An antibody approaching this site on an acyl carrier protein from an unclassified Micromonospora faced a mixed surface. An exposed tryptophan and several aliphatic side chains lay among acidic, basic and uncharged polar groups, mostly on helices. The chemical problem was to cover the greasy parts without burying a charge or a hydrogen-bonding group that had no partner. All structures and binding outcomes described here were predicted by computer, and none was measured.

The target sequence was: MRMTITEEVQQQIAAVCEVGLEEIDLAARLSDLPHMDSLRFVELVAWARDRWQIDLRWNTLLDVQTGHAFVDLIEAARGRDLPEQRPHPSPDLRPGL

The starting antibody Fv was: VH: QVQLQESGAEVMKPGASVKISCKATGYSITDVVIEWMKQRPGGGLEYIGEIYQLFPSTYYNEKFKGKATFTADTSSNTAYMQLSSLTSEDSAVYYCARYDRSGSYWGQGTTLTVSS VL: DIELTQSPATLSVTPGDSVSLSCRASQSIRNFLHWYQQKSHEPPRLLIKYVTQLLSGIPSRFSGSGSGTDFTLSINSVETEDFGMYFCGQVYGSPYTFGGGTKLEIK

Co-folded model of the target and the binder:
Amino acid sequence: MRMTITEEVQQQIAAVCEVGLEEIDLAARLSDLPHMDSLRFVELVAWARDRWQIDLRWNTLLDVQTGHAFVDLIEAARGRDLPEQRPHPSPDLRPGL
Amino acid sequence: QVQLQESGAEVMKPGASVKISCKATGYSITDVVIEWMKQRPGGGLEYIGEIYQLFPSTYYNEKFKGKATFTADTSSNTAYMQLSSLTSEDSAVYYCARYDRSGSYWGQGTTLTVSS
Amino acid sequence: DIELTQSPATLSVTPGDSVSLSCRASQSIRNFLHWYQQKSHEPPRLLIKYVTQLLSGIPSRFSGSGSGTDFTLSINSVETEDFGMYFCGQVYGSPYTFGGGTKLEIK
């Protein structure tokens, strides 16, 4: 069974923050997640770029505030490379740090 | 208020190089993305690219690869764009702009004129 | 490159009128669309991020709407300081691109 991008991101945030999956609320501000800091966010971005071979640019990353917003940015970047993909609804895009 | 101050207007000959500066006041350039834009007479805007000095990270519009080079000096809190091998097609107003969570704030522009 | 087409090219109005400016993308850009204002002899100023997010200090008479390919900037009761050029810009594709602009001028 393939995991969704949302599920993969939630698991990776938990791994980067060194906490259990149950402690990660994708609707919460990233800065409010356990142990989240700017270094861990940079690690998360590097992981996402590598996992999906996408270009995540810092001027949009600075607007990411929540895990859901990060997922939506990833989906937008993948949609550029997948011509059959439907447009995704707008998230609240503010920097998470 | 947050400011970006660009270097003054330049008149250059074809084939020369120019370095446009963009000095930040009120914050560190490592905290923001510095974007570079070109505006030709008639108002058309083109995105040249961006630099985020913290990592560092750069992006160049393919049209400007080999033409534009971005650098930054954190000790002087100044970003730079060098334009090489100038032609009349490079005559324009060049803007730097900072981008962060609070918005996008543009410098006053540097007018470049390339003529023989 | 993603092309942004703005219409009309020029919009002549009297202060107090309400207006709408159109920006159409050549493909879906979701909500990755910003609006800028440029007054004569000034640099552009960011008004709205991501279609609807009005920046601090921008008057509430400005608003944005749309998604996908069709976007609108609305100005409710135009004031004299609002005359100038308006650009849309997209941050979805690579490179980022701008529309050709709409000139808002006094009738």

Binder residues are marked heavy or light and numbered sequentially along each chain, not by an antibody numbering scheme. In the starting model, heavy V33, Y52 and F55 gathered around target W58. Heavy E50 formed a salt bridge with target R57, while heavy Y99, light K49 and light Y50 converged on target D63. Light R30, F32 and Y92 met the helix bearing target A76. This design served as the first lead.

The first variant, heavy Y52D + F55Y, ranked far lower. Both original rings in CDR-H2 had rested against target W58, with heavy Y52 also reaching target L62 and heavy F55 reaching target V42. The variant could not be placed reliably, so its new contacts were unknown. A carboxylate beside an indole and a leucine would be costly to strip of water, which made the aspartate a plausible culprit, although the pair did not isolate it.

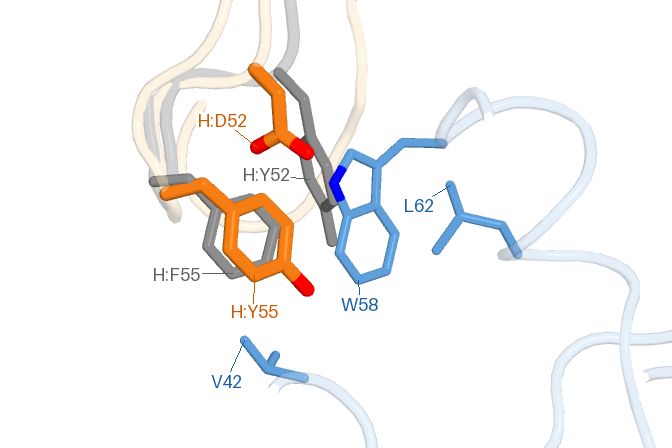
Heavy Y52D + F55Y is laid onto the earlier pose near target V42, W58 and L62, with old side chains gray, new ones orange and target residues blue. Dashes in these pictures mark polar contacts in a single prediction; a bond that most other predictions lack is treated as absent in the text.

Light R30S also fell far below the current lead. The CDR-L1 arginine had lain against target A76 and H88, and with serine there was no dependable pose. Serine gave up both reach and positive charge near a helix carrying target D72 and E75, and either loss may have mattered.

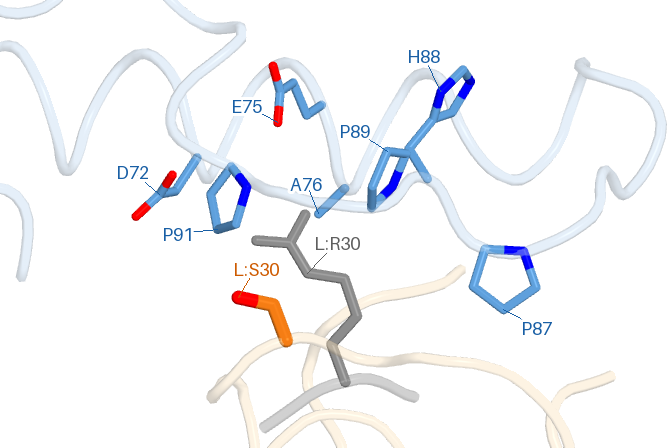
Light R30S is shown with target residues including D72, E75, A76 and H88.

Light G93S left the ranking essentially unchanged. The CDR-L3 glycine had only grazed target R57 and R80, and the serine merely brushed R80. A small polar side chain seemed to be tolerated here without adding anything, so the starting design stayed in the lead.

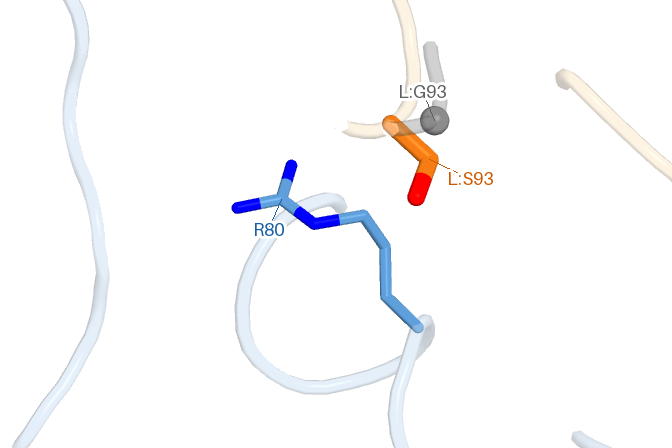
Light G93S is shown beside target R80.

With light Y50R + G93N, the design ranked far lower and its placement became uncertain. Light Y50 had hydrogen-bonded to target D63 and leaned against both that residue and target L93. Arginine might look like a natural partner for an aspartate, but it would have removed the ring and put another positive charge next to light K49. The asparagine, larger than the serine tolerated at light 93, could also have contributed.

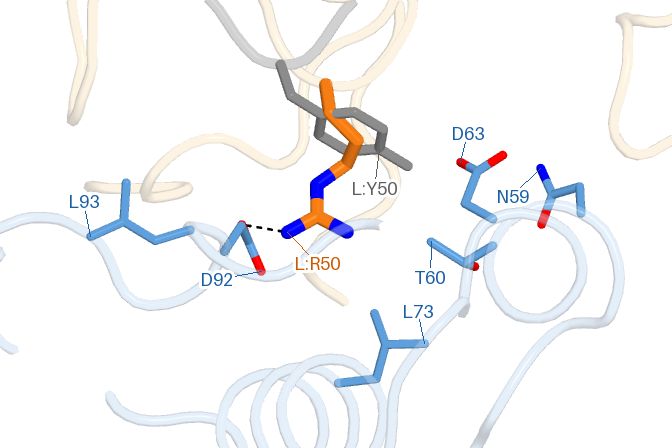
Light Y50R is shown among target residues including N59, T60, D63 and L93.

Light K49S + Y92L ranked far below the current lead. Framework residue light K49 had made a salt bridge with target D63, while light Y92 had touched target A76 and R80 and formed a backbone hydrogen bond with the latter. No trustworthy pose emerged. Serine could not have kept the salt bridge, but the effect of that loss could not be separated from the effect of the leucine.

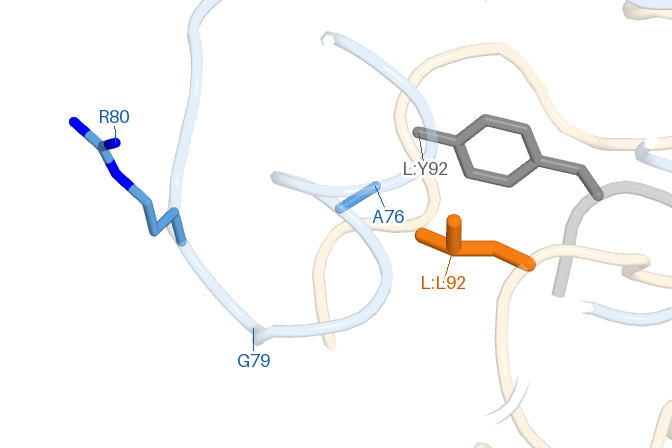
Light Y92L is shown near target A76, G79 and R80.

Heavy Y52A + Y99L came out far lower too, again without a settled binding mode. Heavy Y52 had covered target W58 and L62, and heavy Y99 in CDR-H3 had lain against target N59 and D63, hydrogen-bonding to the aspartate. Alanine offered much less surface and leucine had no hydroxyl, so two separate patches may have suffered at once.

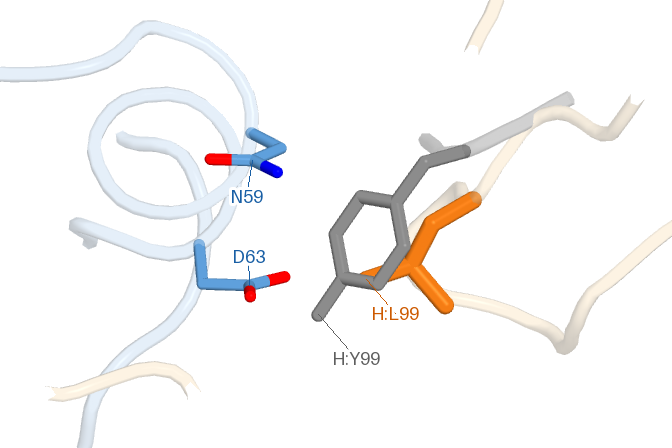
Heavy Y99L is laid onto the earlier pose beside target N59 and D63.

The variant heavy E50P + light Y92F ranked lower, and the prediction could not fix its position. Proline removed the carboxylate that had paired with target R57 and may have distorted the strand entering CDR-H2. Phenylalanine retained the ring that had met target A76 and R80, making it the milder change chemically, but neither mutation was tested alone.

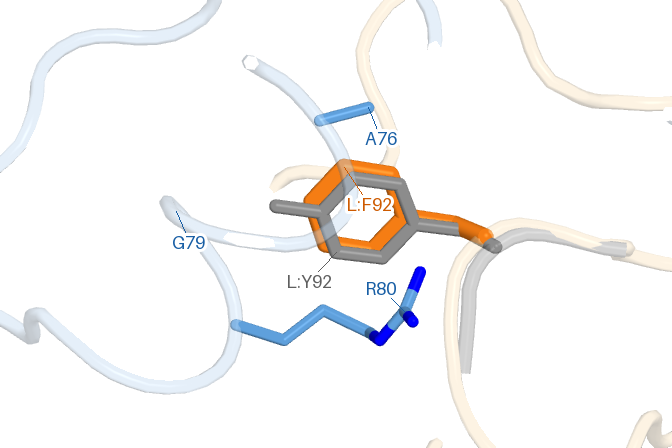
Light Y92F is laid onto the earlier pose near target A76, G79 and R80.

On its own, heavy Y52L ranked far lower. Where the tyrosine had contacted target W58 and L62, the leucine yielded no reliable complex. Hydrophobicity alone was apparently insufficient. Since variants carrying aspartate or alanine here had also dropped, a reasonable inference was that this position needed the breadth and flatness of a ring against the indole.

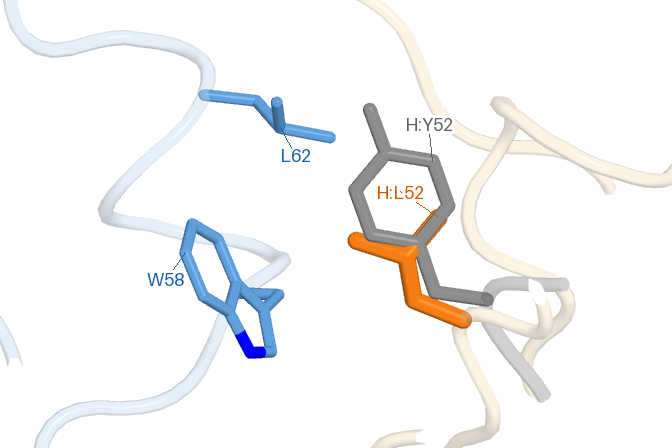
Heavy Y52L is shown with target W58 and L62.

Heavy R101S sent the design far down the ranking and left its pose unresolved. The CDR-H3 arginine had made only glancing contact with target L62, D63 and L97, too little to explain so large a drop. Longer-range attraction to the acidic target, or support for the loop's shape, might have been involved.

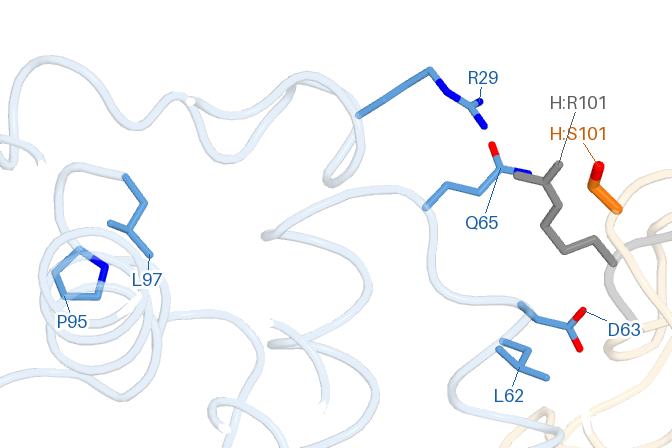
Heavy R101S is shown with target residues including L62, D63, Q65 and L97.

Light Y92G + Y96L ranked far higher and became the current lead. Light Y92 had engaged target A76 and R80, whereas the glycine only skimmed target R57, L73, A76 and A77. Light Y96 had contacted target R57 and hydrogen-bonded to N59, and the leucine touched both only faintly.

The gain came with a shift in pose. Heavy E50 gave up its salt bridge with target R57, settled against target N59, and hydrogen-bonded to the backbone of target W58 and N59. Removing two bulky rings from CDR-L3 may have let the target seat differently, although neither mutation could be credited separately.

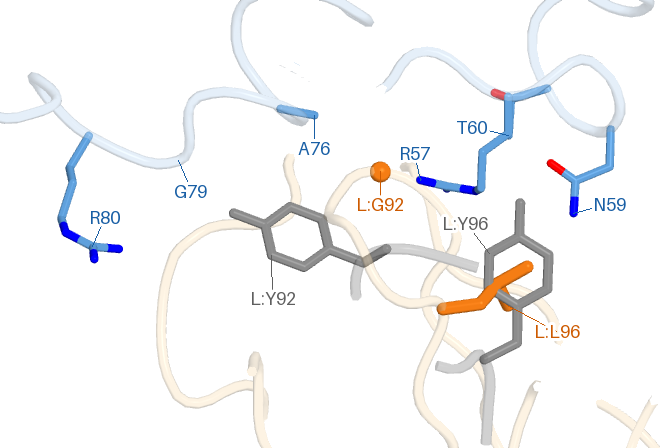
Light Y92G + Y96L is shown with target residues including R57, N59, A76 and R80.

Built on that new lead, light F32L + V91I ranked far lower. Light F32 had spread across target D72, L73 and A76, while light V91 had touched target T60 and made a backbone hydrogen bond with target R57. The variant had no convincing placement. Although both mutations preserved hydrophobic character, losing a flat ring or adding bulk beside the threonine could have spoiled the fit.

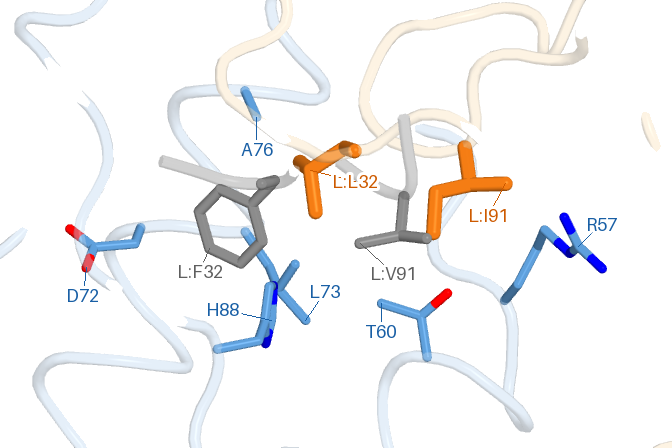
Light F32L + V91I is shown with target residues including R57, T60, D72, L73 and A76.

Heavy F55Y + light S94L ranked higher and took over the lead. The tyrosine kept the phenylalanine's contacts with target V42 and W58, which supported the earlier suspicion of heavy Y52D. Light S94 had touched target D55 and hydrogen-bonded to target R57. The leucine instead lay along target D55, L56 and R57, and its backbone formed a hydrogen bond with that of D55.

The pose moved again. Heavy E35 gained a salt bridge with target R57, heavy S57 a hydrogen bond to target W58, and heavy R101 closer contact with target D63. Heavy E50 lost its contacts with target R57 and N59. The leucine's broader coverage of the loop offered a plausible explanation, but the improvement belonged to the pair.

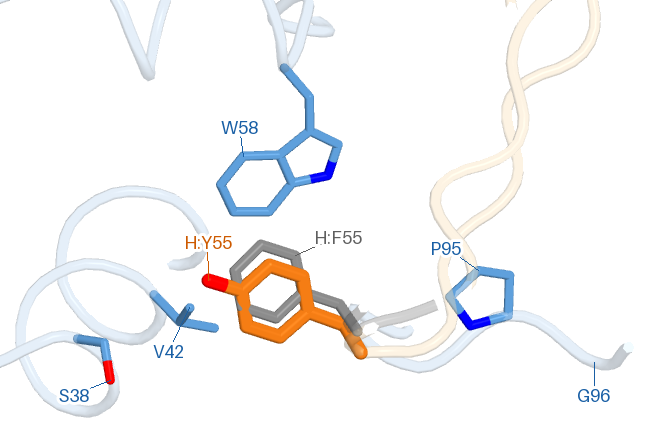
Heavy F55Y is shown with target residues including V42 and W58.

Light R30K moved the design higher in the ranking and was carried forward. In the current lead, the arginine had formed salt bridges with target D72 and E75 and touched A76. The lysine lay against target D72 and E75 and made salt bridges with E75 and D81. Together with the earlier serine result, this suggested that the position favored a long, positive side chain, with lysine better matched to this acidic cluster.

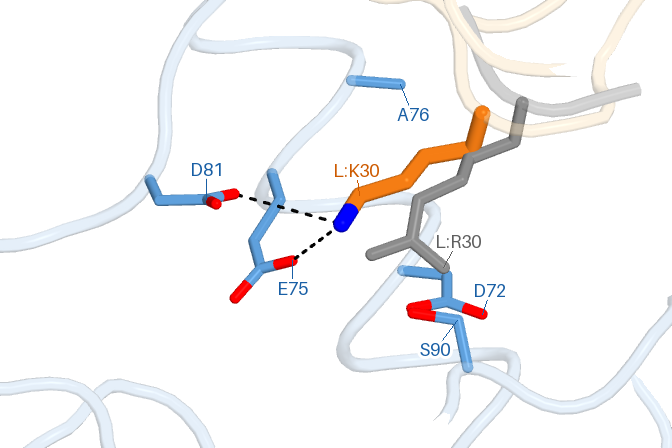
Light R30K is shown with target residues including D72, E75, A76 and D81.

Heavy Y99L, this time alone, ranked far lower. The tyrosine had rested against target N59 and D63 and hydrogen-bonded to D63, but the leucine made only marginal contact with target R57 and N59. The pose shifted and light K49 regained a salt bridge with target D63, which did not make up the difference. The ring's reach and its hydroxyl probably both helped at this polar patch.

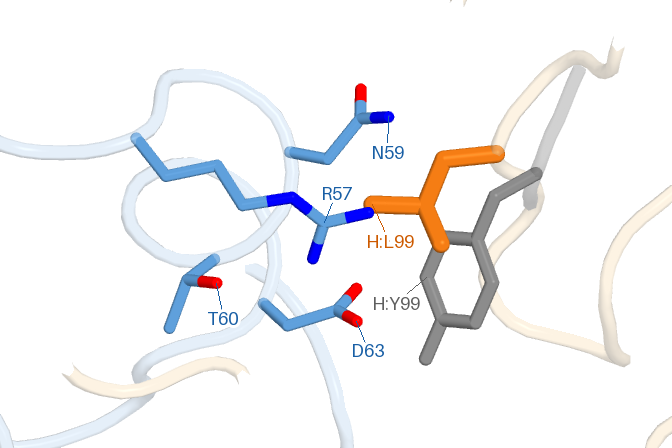
Heavy Y99L is shown with the old binder laid onto the new pose, beside target R57, N59, T60 and D63.

Heavy E35R + Y55S finished far below the current lead, with no credible pose. Heavy E35 had paired with target R57 and hydrogen-bonded to target N59, so arginine would have replaced attraction with likely repulsion. Serine at heavy 55 also removed the ring covering target V42 and W58. Either change could have accounted for the fall.

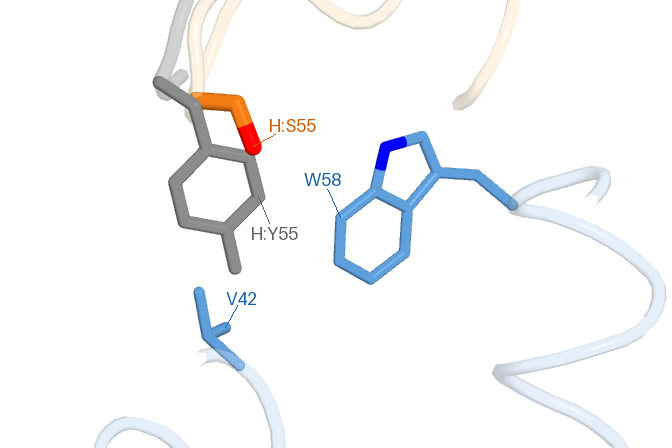
Heavy Y55S is laid onto the earlier pose near target V42 and W58.

The best design overall carried heavy F55Y and light R30K + Y92G + S94L + Y96L. It ranked far higher than the start, and its interface was predicted with confidence.

Its sequence was: VH: QVQLQESGAEVMKPGASVKISCKATGYSITDVVIEWMKQRPGGGLEYIGEIYQLYPSTYYNEKFKGKATFTADTSSNTAYMQLSSLTSEDSAVYYCARYDRSGSYWGQGTTLTVSS VL: DIELTQSPATLSVTPGDSVSLSCRASQSIKNFLHWYQQKSHEPPRLLIKYVTQLLSGIPSRFSGSGSGTDFTLSINSVETEDFGMYFCGQVGGLPLTFGGGTKLEIK

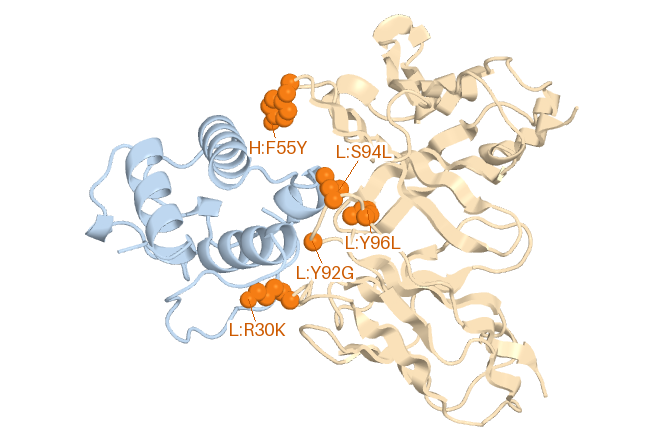
The whole final complex is shown with the target pale blue, the binder pale orange and the side chains that differ from the start as orange spheres.

For this target, the predictions favored aromatic rings at heavy 52 and 55 around target W58, and tyrosines at heavy 99 and light 50 hydrogen-bonding to target D63. Glutamates at heavy 35 and 50 served target R57, N59 and the W58 backbone, while arginine at heavy 101 reached the target L62 backbone. On the light chain, the preferred design set lysine at 30 against the acidic cluster and phenylalanine at 32 across target L73 and A76. Its CDR-L3 combined valine at 91, glycine at 92 and leucines at 94 and 96 near the target stretch from D55 to T60. Several of these preferences rested on paired mutations. The clearest things to avoid, each tested alone, were leucine at heavy 52 or 99 and serine at light 30 or heavy 101.